The target was the ribonucleoside-diphosphate reductase alpha chain from Bradyrhizobium.

Target sequence: MTRQRLPNKRLSIAFSFECEGFRYRATASRFADGRLAEIFLDTDKLDTPLQQNAETAAVLVSLLLQHGVDVGTIRHSIRGPIAIAIDLAEAP

Starting antibody Fv, numbered sequentially along each chain: VH: QVQLQQSGAELVKPGASVKLSCKASGYTFTKSSINWVRQRPEQGLEWIGWIYPKNGKTQYNEKFKGKATLTTDTSSSTAYMQLSRLTSEDSAVYFCARSYDTLDLDYWGQGTLVTVSA VL: DIVMTQSPATLSVTPGDRVSLSCRASQSVNLNLHWYQQKSHESPRLLIKYAYRLESGIPSRFSGSGSGSDFTLSINSVEPEDVGVYYCQNTDGYPYTFGAGTKLELK

Predicted structure:
Amino acid sequence: MTRQRLPNKRLSIAFSFECEGFRYRATASRFADGRLAEIFLDTDKLDTPLQQNAETAAVLVSLLLQHGVDVGTIRHSIRGPIAIAIDLAEAP
Amino acid sequence: QVQLQQSGAELVKPGASVKLSCKASGYTFTKSSINWVRQRPEQGLEWIGWIYPKNGKTQYNEKFKGKATLTTDTSSSTAYMQLSRLTSEDSAVYFCARSYDTLDLDYWGQGTLVTVSA
Amino acid sequence: DIVMTQSPATLSVTPGDRVSLSCRASQSVNLNLHWYQQKSHESPRLLIKYAYRLESGIPSRFSGSGSGSDFTLSINSVEPEDVGVYYCQNTDGYPYTFGAGTKLELK
Repeated sequence: MTRQRLPNKRLSIAFSFECEGFRYRATASRFADGRLAEIFLDTDKLDTPLQQNAETAAVLVSLLLQHGVDVGTIRHSIRGPIAIAIDLAEAP
Repeated sequence: QVQLQQSGAELVKPGASVKLSCKASGYTFTKSSINWVRQRPEQGLEWIGWIYPKNGKTQYNEKFKGKATLTTDTSSSTAYMQLSRLTSEDSAVYFCARSYDTLDLDYWGQGTLVTVSA
Repeated sequence: DIVMTQSPATLSVTPGDRVSLSCRASQSVNLNLHWYQQKSHESPRLLIKYAYRLESGIPSRFSGSGSGSDFTLSINSVEPEDVGVYYCQNTDGYPYTFGAGTKLELK
């Protein structure tokens, strides 16, 4: 399966949430057809294991989405702050 | 069924302190923040702060630092707010409310009326 | 502090009207904007989270839109039970702040 890449100019949304008392900020972008394509996930403290884990989870989820893996399949396989970010990024 | 049950109304004199309680049930108390919100007569809502019961982490509105102190007792699933050095400006209804994974306040207690009167 | 400005302060309506309530932030709050309803002598009730996400159990006549600094709560056909005060809340940065509210009342 070939990776579907995002255009340089794209629509994105940003939001914040809390997991286990830590604040996270997420940015989510979609392909032109409306499917979730990319998530960025950050904490308020750079250079920490928490930040590194958030970044890694977001990169891995984004790569899966860009290789055509269904978001529902991803969501059922994971927990933690990246799961909350996916839930908030998805349309109701 | 998620429920936040707050302690009863308080009538206190200026200069006193009061400790309000908020007992949670119907969910895992340690997996959420408890927020406190003040509503003074004919005024809107003011956010006071939150506490995360699992580790006791707090965040306060600067306006309420030194006035409000947030604590929890995880064994009883109860959050507390102590208000110190009360004045008539502290007369209000005080709500506790839950944030669970998201920052919105999805469940609210019934409120506790605090009246400060000489 | 991020100031949340709600307008109008009071809105008088007839059942069946479509109404819109405005909430403007003094700076962008992204999607960190939530709407609450408070009926007389009750606690606030969450209606909409993150600008447009309808909370479970809230009637579908309620909807939210906007992002950044300009937000709208819409009721597509007001019912008598919708009387109350509507508040928007910022959670983008500390302190979390509420607007002053819009009172919805029947004519």

Every structure and binding effect described here was predicted by computation, not measured.

The first mutant was heavy Y52R, in CDR-H2, where the tyrosine rested against the target's Glu20 and Gly21. With it in place, the binder was predicted to underperform the starting design. The arginine formed a salt bridge with target Glu18 and a hydrogen bond to the Gly21 backbone, but heavy Lys57 lost its own bond to that backbone. An aromatic ring probably suited this loop better, and the tyrosine stayed.

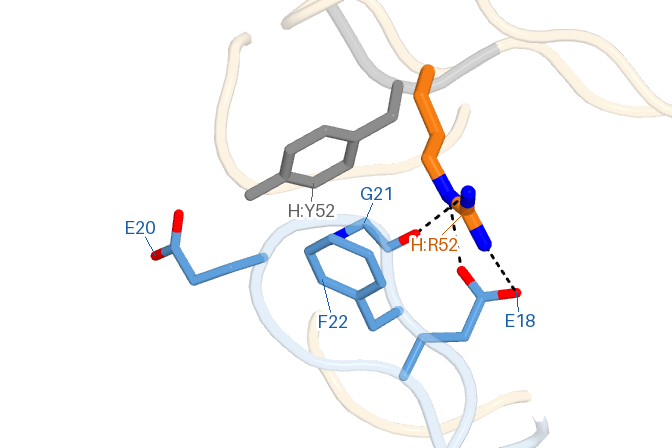
Heavy Y52R near target Glu18, Glu20 and Gly21, with the old side chain gray, the new one orange and target residues blue. Dashes in these pictures mark polar contacts in a single prediction; a bond that most other predictions lack is treated as absent in the text.

Light R53I replaced a CDR-L2 arginine that touched target Leu88 and Pro92 and hydrogen-bonded to the backbones of Asp87, Leu88 and Glu90. The binder bearing it outperformed the starting design in the prediction and became the best design so far. The isoleucine gave up those contacts and settled against target Ala91. A compact nonpolar group may have been cheaper to hold near the target's tail than a long, flexible, charged one.

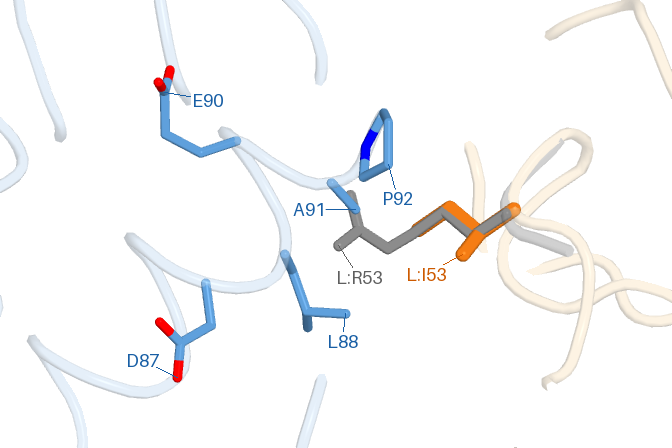
Light R53I with target Asp87, Leu88, Glu90, Ala91 and Pro92.

Next came heavy D101S + light Y50I + light T91I. Heavy Asp101, in CDR-H3, paired backbone to backbone with target Glu18 and touched Ile84. Light Tyr50 lay against target Phe15 and Leu88 and bonded to the Ser16 backbone, while light Thr91's backbone bonded to target Arg23. These substitutions severely undermined the predicted interaction and were dropped. No reliable bound structure emerged, so the damage could not be traced to any one of them.

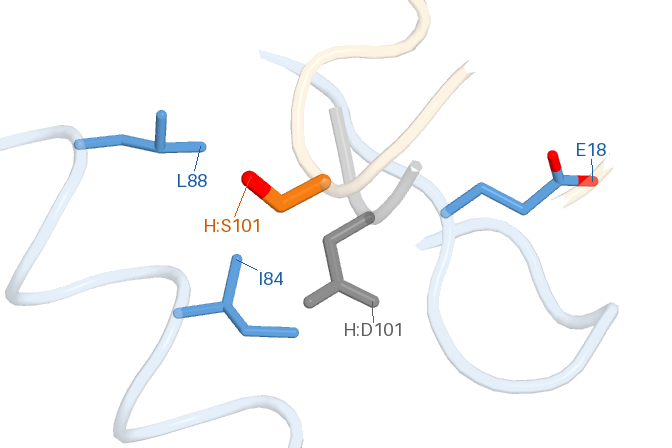
Heavy D101S with target Glu18, Ile84 and Leu88.

Heavy Y52F + light N32D changed the ring beside target Glu20 and Gly21, along with a CDR-L1 asparagine that touched target Phe15 and Ser16 and bonded to the Ser16 backbone. Relative to the best design so far, predicted binding improved, and both were kept. The old contacts survived, and the aspartate added a hydrogen bond to target Ser16 and a salt bridge with Arg25. That charge pairing was the likely benefit, though this mutant alone could not show it.

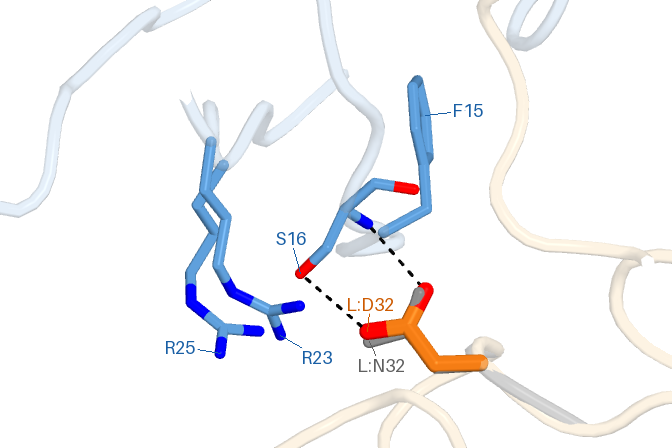
Light N32D with target Phe15, Ser16, Arg23 and Arg25.

Heavy N55S + light D32G altered a CDR-H2 asparagine that only grazed target Glu20 and removed the new aspartate. With these in place, the binder was predicted to underperform the best design so far. Neither replacement held a steady contact, and light Thr91 and Tyr96 lost their bonds to target Arg23. Losing the aspartate probably mattered more, given how little the asparagine had touched.

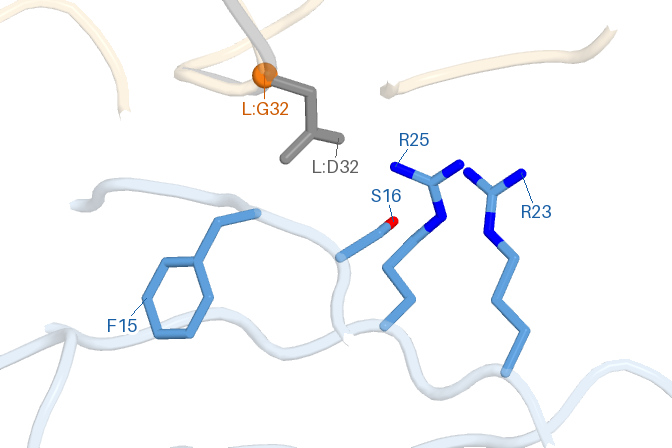
Light D32G with target Phe15, Ser16, Arg23 and Arg25.

Heavy S33I + S99T + D101R centered on target Glu18, which hydrogen-bonded to both serines (in CDR-H1 and CDR-H3) and to the aspartate's backbone. The binder bearing them was predicted to outperform the best design so far, and all three were carried forward. The isoleucine packed against Glu18, while the threonine hardly reached it. The arginine kept the backbone pairing and the contact with target Ile84, and its backbone made a further bond to Glu18. Removing a negative charge near that glutamate plausibly helped, as might the new packing.

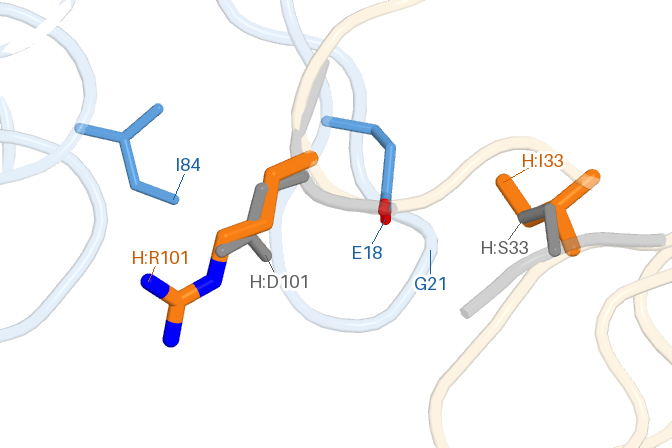
Heavy D101R and S33I with target Glu18, Gly21 and Ile84.

Light D32H changed only the aspartate that engaged target Ser16 and Arg25. The substitution undermined the modelled interaction and was set aside. Histidine still touched target Phe15 and Ser16 but lacked the salt bridge and the bond to the Ser16 side chain, and light Leu31 lost its backbone pairing with target Ala14. This suggested that the position needed the carboxylate as well as a side chain to fill the space.

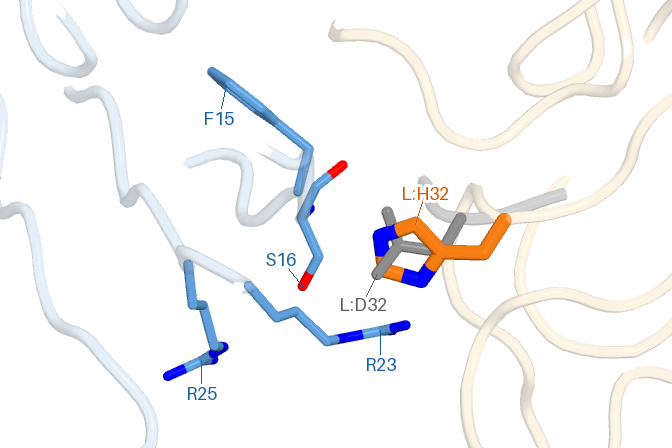
Light D32H with target Phe15, Ser16, Arg23 and Arg25.

In heavy K57Y + light N30W + light Y94S, the old lysine had bonded to the target's Gly21 backbone, the CDR-L1 asparagine had touched Ala14, and the CDR-L3 tyrosine had brushed Arg23. Against the best design so far, predicted binding deteriorated sharply. Heavy Tyr57 met target Phe22, light Ser94 made no lasting contact, and light Trp30 leaned on target Ala14 and Arg25. Light Asp32 lost its salt bridge to Arg25, perhaps because the bulky tryptophan intruded, though the other substitutions may have contributed.

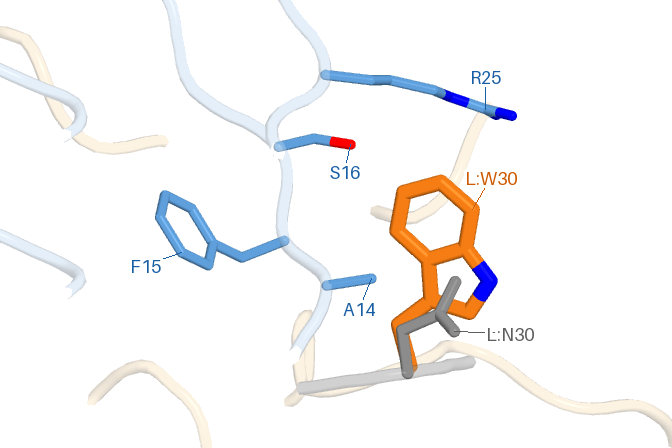
Light N30W with target Ala14, Phe15, Ser16 and Arg25.

Heavy F52Y restored the hydroxyl to the ring lying on target Glu20 and Gly21. With it in place, the binder was predicted to roughly match the best design so far, which kept its phenylalanine. The contacts were the same. The hydroxyl apparently mattered little, pointing to light N32D as the source of the earlier paired gain.

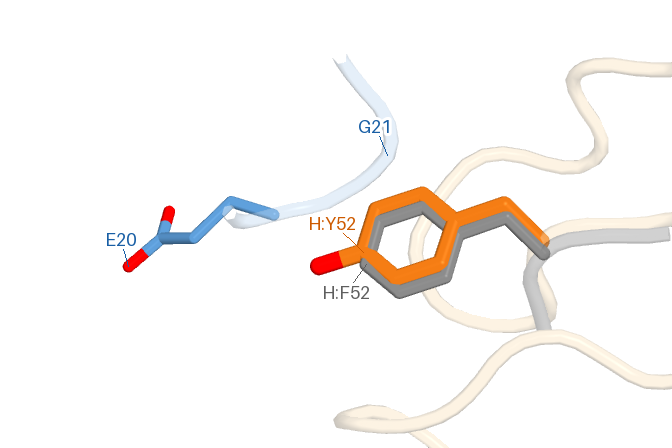
Heavy F52Y with target Glu20 and Gly21.

Heavy R101K swapped the arginine that touched target Ile84 and bonded through its backbone to Glu18. The binder bearing lysine performed much like the best design so far in the prediction, so arginine stayed. Lysine reproduced the contacts, suggesting that either long, positive side chain would serve.

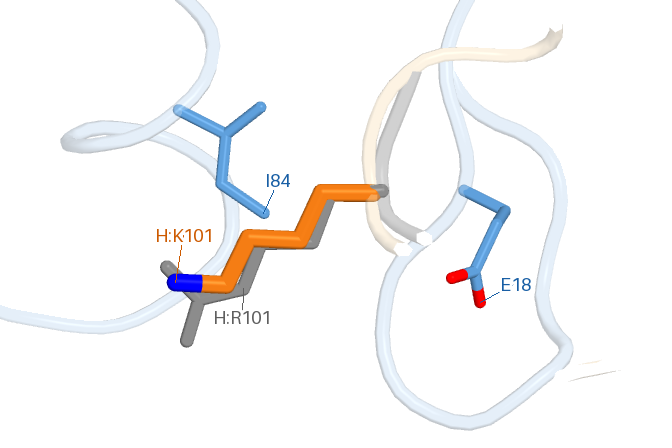
Heavy R101K with target Glu18 and Ile84.

Light D32K + D92E + Y94F changed the CDR-L1 and CDR-L3 aspartates that formed salt bridges with target Arg25, plus the tyrosine skimming Arg23. Together they badly undermined the predicted interaction and were discarded. The binder could not be placed on the target with confidence. Repulsion between the new lysine and Arg25 was a reasonable suspect, but it was not tested alone.

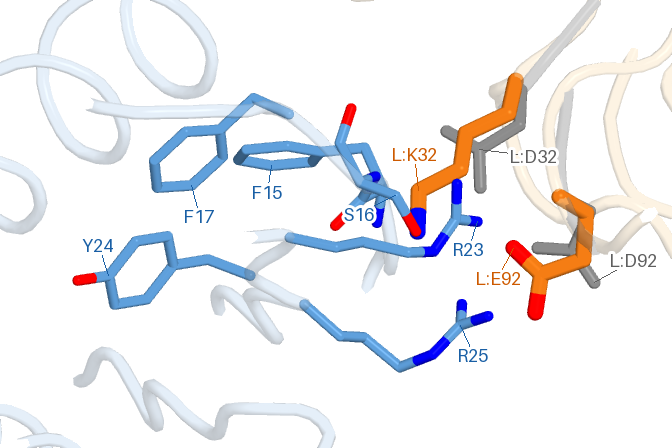
Light D32K and D92E laid onto the earlier design's pose, with target Phe15, Ser16, Arg23 and Arg25.

Heavy L103K replaced the CDR-H3 leucine lying across target Ser16, Phe17 and Glu18. Relative to the best design so far, predicted binding fell steeply. There was no trustworthy bound structure to inspect, but this substitution alone was responsible. Lysine would probably have had to bury its charge where the leucine offered a nonpolar surface to the strand.

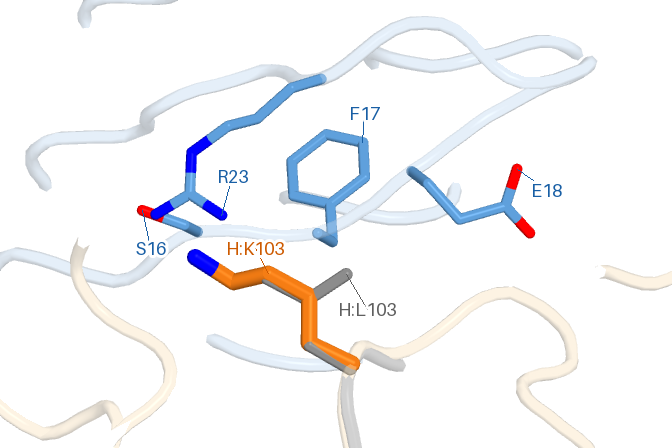
Heavy L103K laid onto the earlier design's pose, with target Ser16, Phe17, Glu18 and Arg23.

Heavy I33F + K54T changed the isoleucine against target Glu18 and a CDR-H2 lysine salt-bridged to target Glu20. With both in place, the binder was predicted to underperform the best design so far. The phenylalanine reached target Gly21 as well as Glu18, but the threonine found no stable partner, and heavy Lys57 lost its bond to Gly21. The extra packing seemingly did not repay the lost polar contacts.

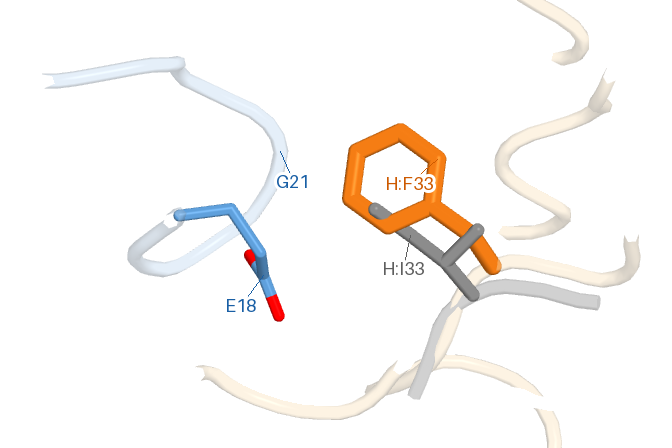
Heavy I33F with target Glu18 and Gly21.

Heavy R101D + light N30D put aspartates in place of the arginine by target Glu18 and Ile84 and the asparagine on Ala14. The binder bearing them fell short of the best design so far in the prediction. Light Asp30 gained a salt bridge with target Arg25. Heavy Asp101 kept the backbone bonds but brought its negative charge close to Glu18, a repulsion that may have outweighed the new bridge.

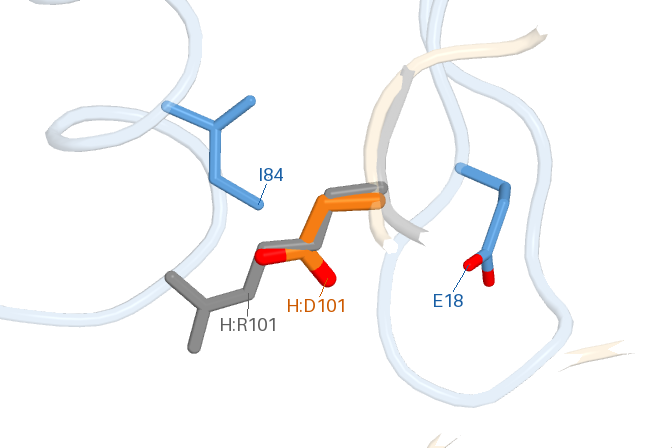
Heavy R101D with target Glu18 and Ile84.

Light N30K + L31F + Y50R changed the asparagine on target Ala14, the leucine that touched Ile13 and paired with the Ala14 backbone, and the tyrosine spanning Phe15, Ser16 and Leu88. These substitutions greatly undermined the modelled interaction and were not kept. Light Phe31 preserved the backbone pairing, and light Arg50 bonded to the backbone of target Leu88 instead of Ser16. Light Lys30 sat near target Arg25, which lost its salt bridge with light Asp32, while light Ile53 left target Ala91. Charge repulsion was probably part of the cost.

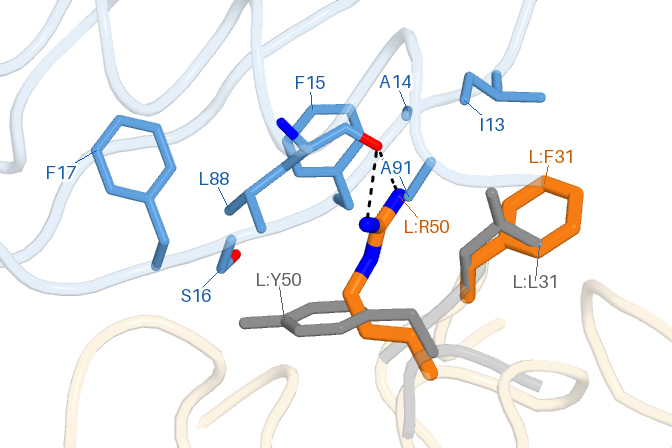
Light Y50R and L31F with target Ile13, Ala14, Phe15, Ser16 and Leu88.

The best design overall carried heavy S33I + Y52F + S99T + D101R and light N32D + R53I. It was predicted to bind far better than the starting design, with a confidently modelled interface.

Final sequence: VH: QVQLQQSGAELVKPGASVKLSCKASGYTFTKSIINWVRQRPEQGLEWIGWIFPKNGKTQYNEKFKGKATLTTDTSSSTAYMQLSRLTSEDSAVYFCARTYRTLDLDYWGQGTLVTVSA VL: DIVMTQSPATLSVTPGDRVSLSCRASQSVNLDLHWYQQKSHESPRLLIKYAYILESGIPSRFSGSGSGSDFTLSINSVEPEDVGVYYCQNTDGYPYTFGAGTKLELK

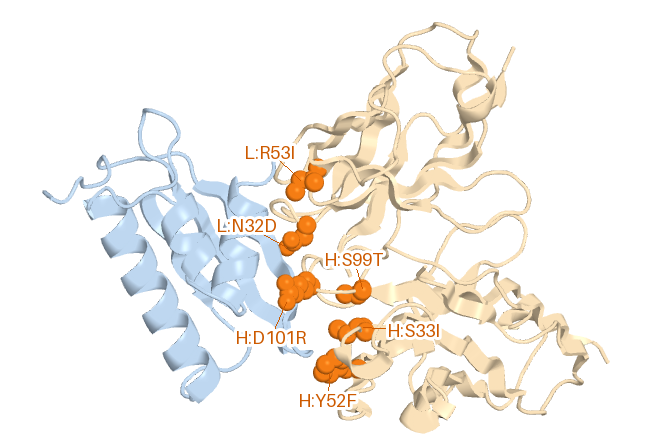
The whole final complex, with the target pale blue, the binder pale orange and side chains that differ from the start as orange spheres.

The predictions favored a binder that followed the target's strand from Ile13 to Glu18, with backbone pairing from light 31 and heavy 101 and a nonpolar leucine at heavy 103. Around target Arg25, they favored aspartates at light 32 and 92, with the clearest evidence at 32. Near target Glu18 and Glu20, they favored arginine or lysine at heavy 101 and phenylalanine or tyrosine at heavy 52. At the target's tail, isoleucine was preferred to arginine at light 53. Heavy Ile33, Lys54 and Lys57 and light Tyr50 also carried contacts, though they were only tested in combinations.

The predictions argued against lysine at heavy 103 and arginine at heavy 52. Less directly, they disfavored an acid at heavy 101 and positive or bulky side chains at light 30 and 32. A new salt bridge was not enough when it came with lost contacts or like charges elsewhere.